Substitutions in a minibinder against a glutaredoxin domain

The target was a eukaryotic glutaredoxin domain-containing protein: MGSSQSSATSSSSANMKDFINGQISANKIVVFSKSYCPYCTKTKQLFAQPEYKALNPVVHELDKMGDGPAIQAELLAMSGQRTVPSVWIGGTFLGGNSETQAAHKDGSLQSKLGLN

The starting design was a helical minibinder of 77 residues: SEAEDAIINDATSLVKKLIKKGKYKKAKKIARWHLRDIKEMIDNPELDPEDIKLLRKVAKVYKKYLKYAIKKYGDDQ

Backbone model:
Amino acid sequence: MGSSQSSATSSSSANMKDFINGQISANKIVVFSKSYCPYCTKTKQLFAQPEYKALNPVVHELDKMGDGPAIQAELLAMSGQRTVPSVWIGGTFLGGNSETQAAHKDGSLQSKLGLN
Amino acid sequence: SEAEDAIINDATSLVKKLIKKGKYKKAKKIARWHLRDIKEMIDNPELDPEDIKLLRKVAKVYKKYLKYAIKKYGDDQ
Repeated sequence: MGSSQSSATSSSSANMKDFINGQISANKIVVFSKSYCPYCTKTKQLFAQPEYKALNPVVHELDKMGDGPAIQAELLAMSGQRTVPSVWIGGTFLGGNSETQAAHKDGSLQSKLGLN
Repeated sequence: SEAEDAIINDATSLVKKLIKKGKYKKAKKIARWHLRDIKEMIDNPELDPEDIKLLRKVAKVYKKYLKYAIKKYGDDQ
């Protein structure tokens, strides 16, 4: 059995909340994602644009993480939305892909990030 | 296509790894978690047919792994 394999899945929502809060407080743009999700792909493409890329967006691919289900359950508890992508801007929940694209289109995403 | 196969294999690799390690209870749990999300995505009326086609292919692989893990459930380590 591989000695590096760890069952780091926490049954405590406080542990997942601390992880998520740590990520969203440390990074202006955080996206919780699944690699096969078409909406996640569109969101990541938006944040690959130069103005957002310069802010070093952080992406967590939940499908590749052993504690992905626990993280997603806590995202639901914190935001009210279970689905991916789960987009967090300046420490607060923005929404999924539709909300992110709309905020980019109307300029409010750039305003939240101090880009305009 | 090769691009689609790469996406599918990458996405399902954790469940495949769990199965190879004999961790059937966790493989079953993770596969079911993905299948629930894929169903929710497919039920979204805004998805393009090509996106739905890819999601169904990903689901097919998770279903295959789920069936295998269920068959092996009592051998979990």

The site centred on a target loop running from Lys34 through Tyr36 to Cys37, followed by Pro38 and Tyr39 in a helix. It also took in the target's Leu62 to Gln72 stretch and Arg82. The binder met this surface with three helices and a loop.

All structures and binding outcomes here were computed, and none was measured in an experiment. Each design was built on and compared with the template, meaning the best design up to that point.

M41I was predicted to weaken binding. In helix 2 of the binder, Met41 lay against the target's Tyr36 and Cys37, whereas isoleucine kept only Cys37. The binder's His34 also lost its packing with target Lys34. A shorter side chain that branches near the backbone probably could not span both residues.

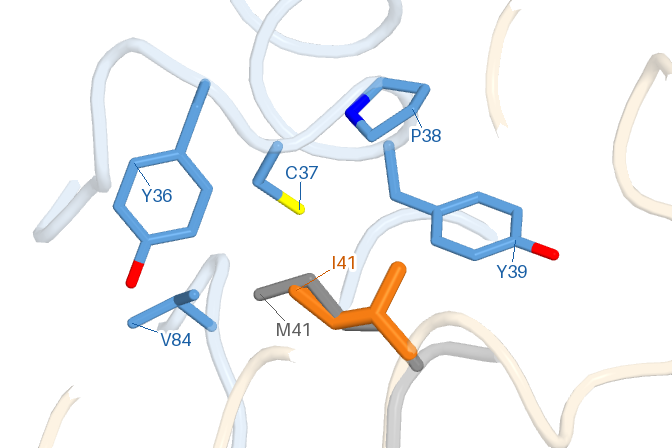
M41I near target Tyr36, Cys37 and Tyr39, with the old side chain in gray, the new one in orange and the target's residues in blue. Each close-up shows one of several predicted models, with close polar atoms joined by dashes; some don't hold up in repeat predictions, and the text doesn't count them.

With I7W+L47Y+D51F, the modelled interaction got much weaker. Each new aromatic residue kept its predecessor's partners: target Tyr36 for position 7, Pro38 and Tyr39 for position 47, and Pro38 for position 51. Elsewhere, binder His34 and Arg36 lost packing while Leu14 and Lys26 gained some. The added bulk may have shifted the binder, though the contacts did not single out a cause.

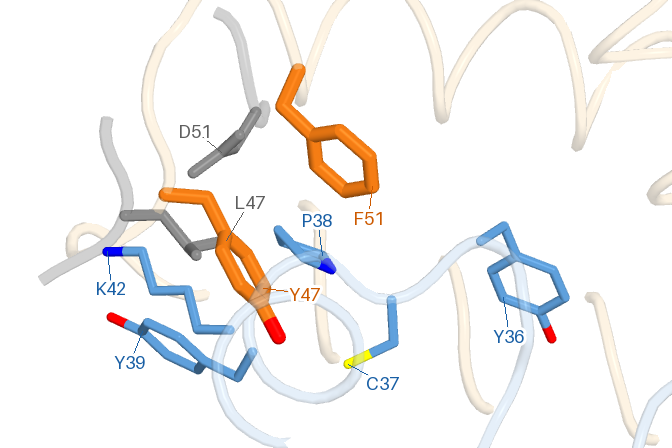
L47Y and D51F beside target Pro38 and Tyr39.

I7F+H34Q+D37M ranked far lower. In the template, binder Ile7 touched target Tyr36 and His34 hydrogen-bonded to it, while Asp37 formed salt bridges with target Lys34 and Arg82 and a hydrogen bond with Gln72. The new complex could not be modelled reliably, so its contacts were unknown. Removing a negative charge from between two positive ones was a plausible cause.

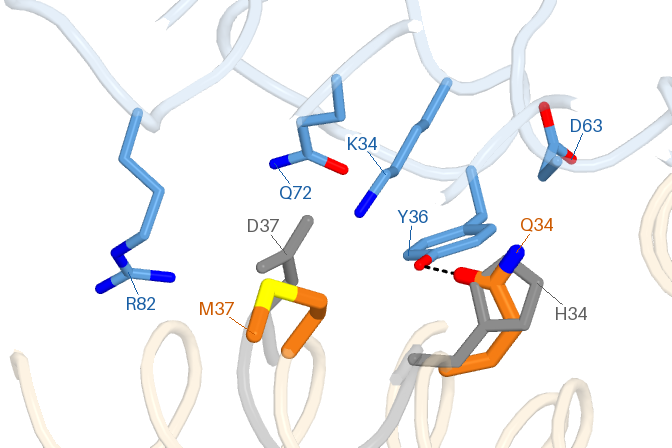
H34Q and D37M with target Lys34, Tyr36, Gln72 and Arg82.

L55I was expected to reduce affinity. Leu55, in helix 3 of the binder, rested on both Tyr36 and Pro38 of the target, but isoleucine reached only Pro38. Since the two side chains are equal in size and similarly hydrophobic, the result suggested that shape mattered here.

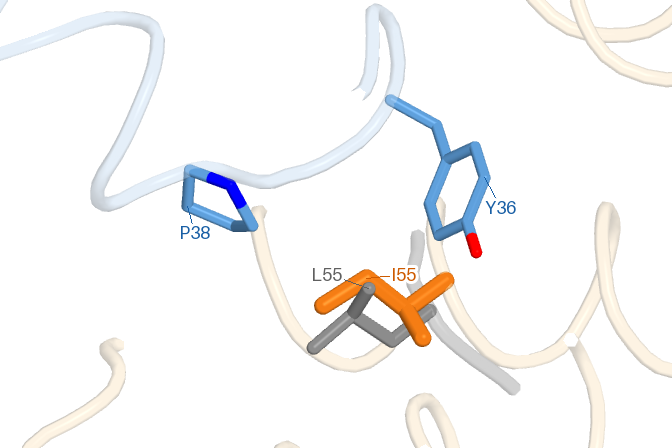
L55I next to target Tyr36 and Pro38.

N44D was predicted to strengthen binding. Asn44, in the binder loop after helix 2, made a hydrogen bond with target Tyr39. Aspartate retained that bond and also packed against the tyrosine. A charged carboxylate generally accepts a hydrogen bond from a hydroxyl more strongly than an amide does, which may explain the gain. This design became the template.

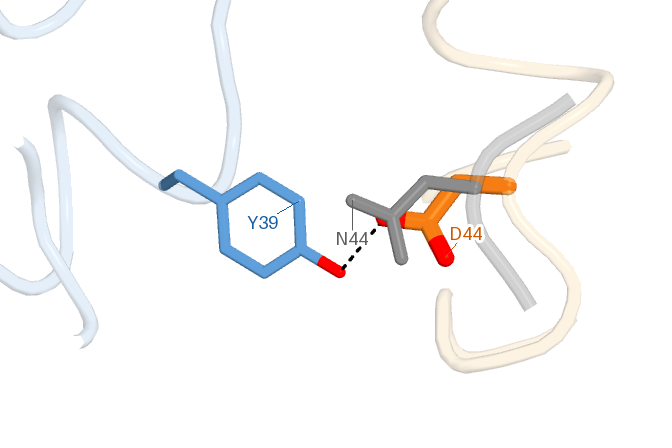
N44D beside target Tyr39.

The I38A+L55F+V58M design was expected to be a much weaker binder. All three positions bordered target Tyr36. Alanine at 38 no longer held that contact, while the larger Phe55 and Met58 kept their partners. Binder Asp37 also lost its hydrogen bond to target Gln72, and Met41 moved from target Cys37 toward Tyr39. Shrinking one side of the tyrosine's pocket while enlarging the other probably distorted the fit.

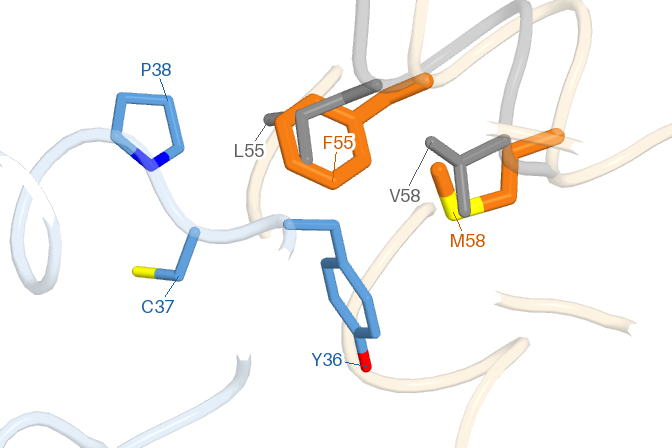
L55F and V58M around target Tyr36 and Pro38.

For L14F+E40D+D51F, predicted binding weakened sharply. Leu14 in helix 1 only grazed the target's Asp63 to Gly66 loop in this template, and phenylalanine pressed against Lys64, Met65 and Gly66. Binder Asp40 preserved the salt bridge to target Arg82, and Phe51 stayed on target Pro38. The only loss was the packing of binder Asp44 on target Tyr39, so the contacts hardly accounted for so large a drop.

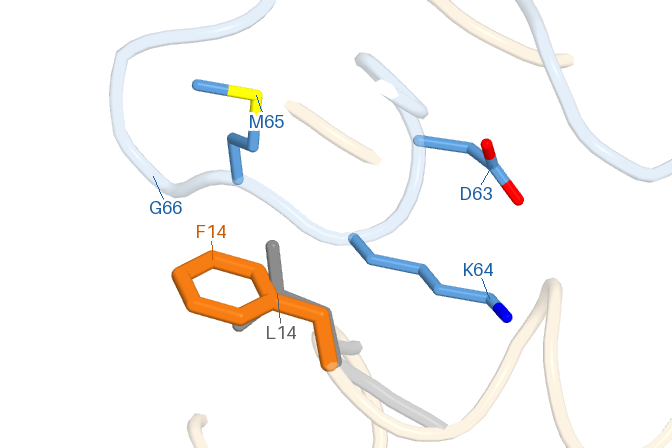
L14F against target Asp63, Lys64, Met65 and Gly66.

D37R+E46R+L47M was expected to reduce affinity greatly. Arginine at binder position 37 gave up aspartate's salt bridges with target Lys34 and Arg82 and its hydrogen bond with Gln72. Nearby Trp33 of the binder lost its own bond to Gln72. In the binder loop, position 46 remained marginal and Met47 kept leucine's contacts. Placing a positive charge in an already positive patch was the likeliest problem.

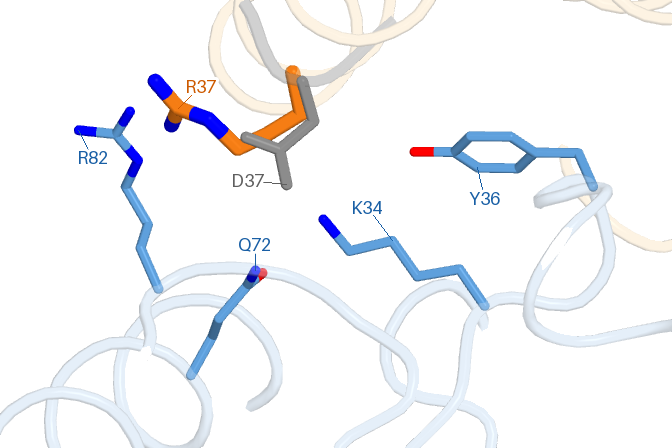
D37R among target Lys34, Gln72 and Arg82.

E2K+I8V+H34N was expected to enhance affinity. Binder positions 2 and 8 had no lasting contact with the target before or after. Asn34 kept histidine's hydrogen bond and packing with target Tyr36, but no longer leaned on target Lys34 or Asp63. Meanwhile, binder Leu14 settled onto target Lys64 and Met65, and Lys26 gained a hydrogen bond to the backbone of target Gly66. The smaller residue at 34 may have let that loop come closer, although its effect was not isolated. All three substitutions were carried into the new template.

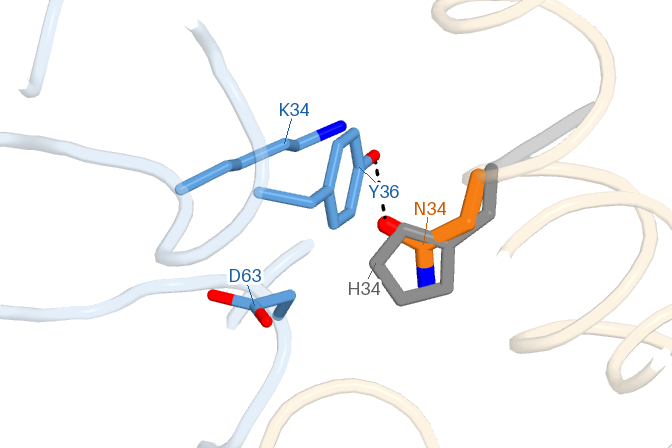
H34N with target Lys34, Tyr36 and Asp63.

K21Q left the modelled interaction essentially unchanged. Neither lysine nor glutamine at this helix 1 position engaged the target, so the loss of charge seemed to matter little. The template kept Lys21.

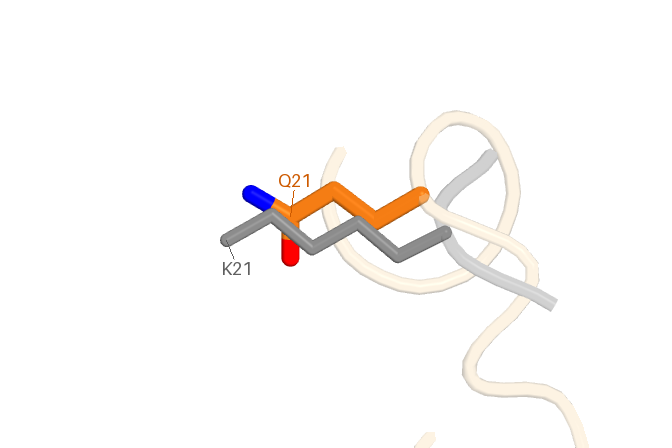
K21Q, with no target residue near enough to be drawn.

L14Y+K29R+V58F ranked far below the template. Binder Tyr14 added target Gly66 to leucine's partners, Arg29 stayed at the fringe of target Pro69, and Phe58 remained on target Tyr36. However, binder Lys26 lost its bond to Gly66, Asp10 its packing on target Lys64, and Ala11 its contact with Tyr36. The larger rings may have held helix 1 away from the target.

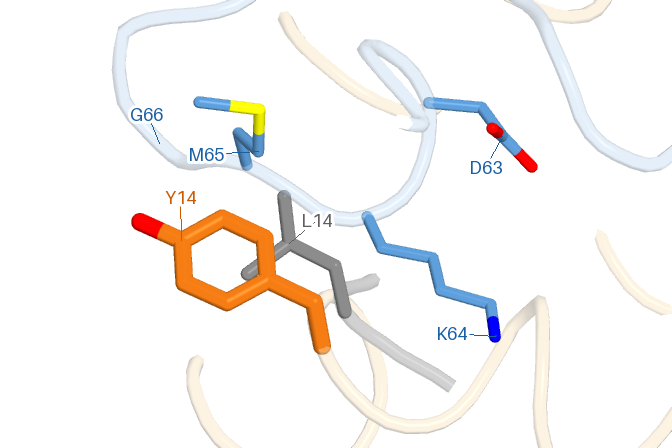
L14Y beside target Lys64, Met65 and Gly66.

The modelled interaction became much weaker with L14M+N34D+D37M. Binder Met37 merely brushed the target residues that aspartate had held through salt bridges and a hydrogen bond. Binder Asp34 kept the hydrogen bond to target Tyr36 and formed a salt bridge with target Lys34, but apparently could not compensate. Met14 lost target Lys64, and binder Lys26 and Trp33 also shed contacts.

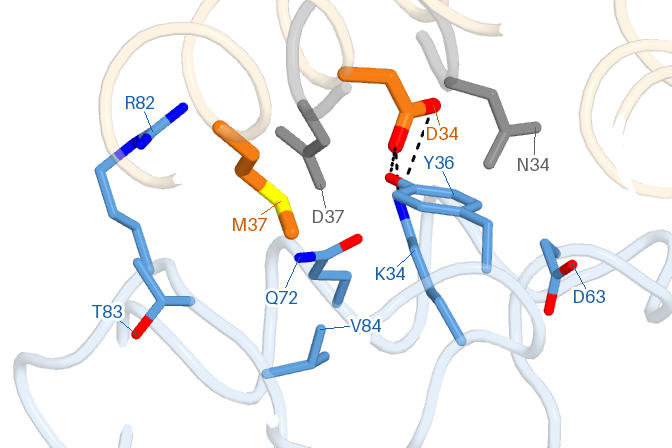
D37M and N34D near target Lys34, Tyr36, Gln72 and Arg82.

L14I+I30M+I38M was expected to give a weaker binder. Isoleucine at 14 touched target Lys64 but not Met65, and binder Asp10 stopped packing on Lys64. Binder Met30 and Met38 stayed on target Pro69 and Tyr36, respectively. The visible losses therefore pointed tentatively to helix 1.

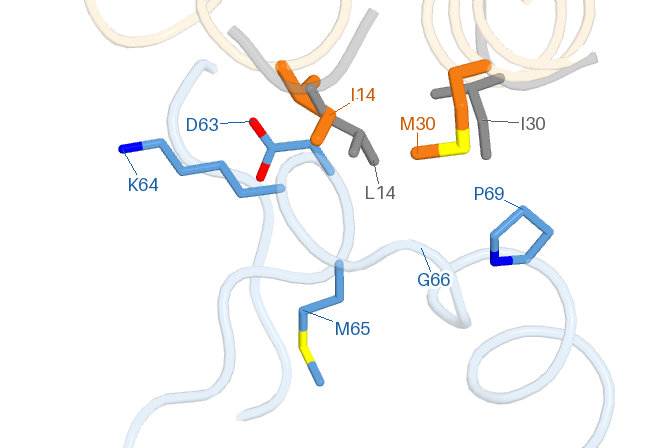
L14I and I30M with target Lys64, Met65 and Pro69.

K26Q+W33L+I38L ranked about level with the template. Binder Trp33 had covered target Lys34, Leu62, Asp63, Gly68, Pro69 and Gln72, with a hydrogen bond to the last, whereas leucine touched only Pro69. Gln26 lost the bond to target Gly66, and Leu38 stayed on target Tyr36. A new hydrogen bond from binder Asn34 to target Lys34, and packing between binder Arg36 and target Arg82, may have offset the losses. Even so, the tryptophan seemed less essential than its footprint implied. The template was retained.

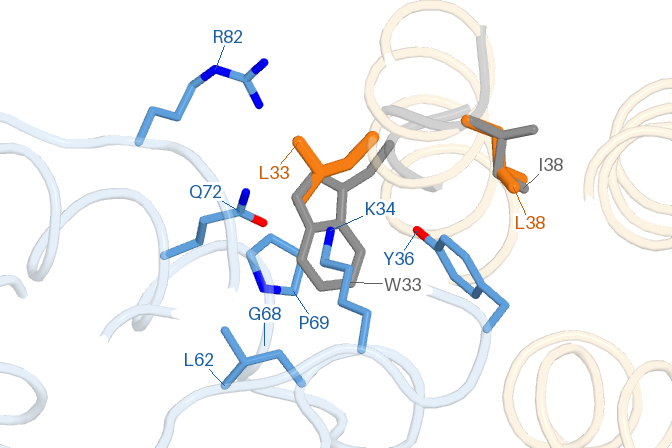
W33L and I38L with target Lys34, Tyr36, Pro69 and Gln72.

I7E+I38M+M41L made little difference to predicted binding and was not adopted. Binder Ile7 was by now peripheral, and glutamate made no stable contact. Met38 stayed on target Tyr36, while Leu41 held both Tyr36 and Cys37, unlike the earlier isoleucine, and added Tyr39. Binder Asn34 gained a backbone hydrogen bond with Tyr36, but Val58 and Asp10 lost packing, so gains and losses may have cancelled.

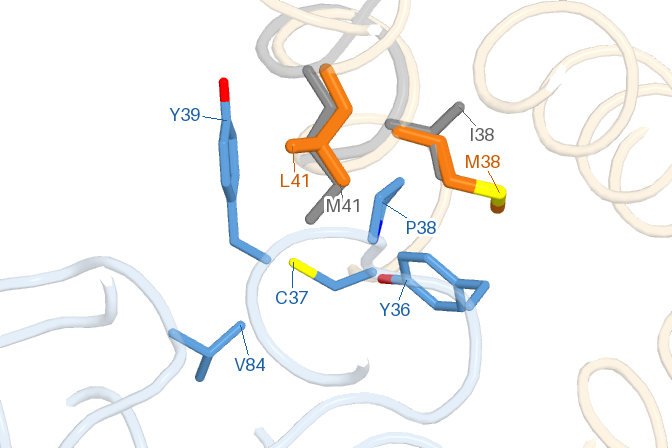
M41L and I38M around target Tyr36, Cys37 and Tyr39.

L14I+I38V+L55Y was predicted to weaken binding substantially. Each new residue kept its predecessor's partners, with Ile14 this time reaching both Lys64 and Met65 of the target. However, binder Met41 came away from target Tyr36 and Cys37, and Leu47 from Pro38. A bulky Tyr55 beside a smaller Val38 may have tilted this part of the interface.

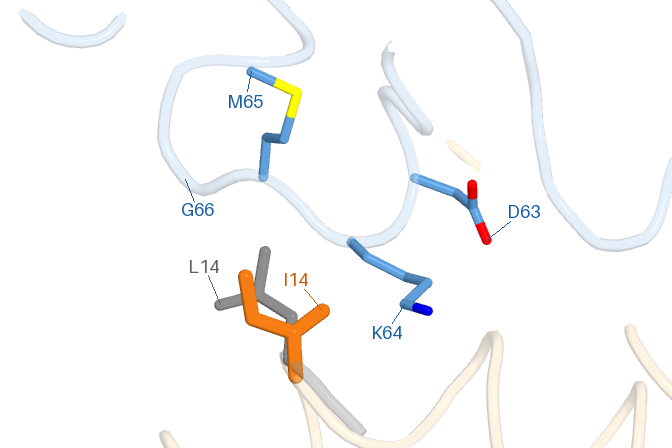
L14I beside target Lys64 and Met65.

The best design overall carried E2K+I8V+H34N+N44D. It ranked far higher than the starting design, and its interface was predicted with confidence.

Its sequence was: SKAEDAIVNDATSLVKKLIKKGKYKKAKKIARWNLRDIKEMIDDPELDPEDIKLLRKVAKVYKKYLKYAIKKYGDDQ

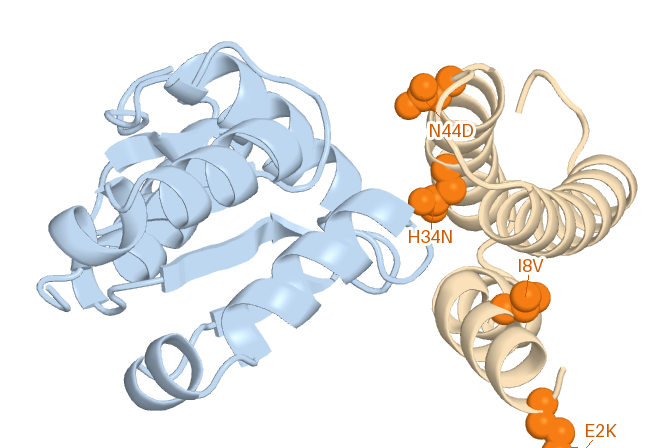
The final complex, with the target in pale blue, the binder in pale orange and the side chains that differ from the start as orange spheres.

The predictions favored a close hydrophobic fit around target Tyr36, Cys37 and Pro38, supplied by binder Ala11, Ile38, Met41, Leu47, Leu55 and Val58. Position 55 did best with leucine. Position 41 appeared to accept methionine or leucine but not isoleucine, and position 38 seemed to tolerate leucine or methionine. Against the target's Lys64 and Met65, leucine was the preferred residue at 14, although its replacements always came with other substitutions.

Among polar contacts, the predictions favored aspartate at binder position 44 for target Tyr39 and, less certainly, asparagine at 34 for target Tyr36. They also favored keeping Asp37 facing target Lys34, Gln72 and Arg82, since every design that replaced it ranked far lower, albeit never with that substitution alone. Binder Asp10 and Glu40 supplied further salt bridges to target Lys64 and Arg82. The changes to avoid, by these predictions, were removing or reversing the charge at 37 and adding aromatic bulk along the interface, which ranked far lower in every combination tried, even when the new ring touched more of the target.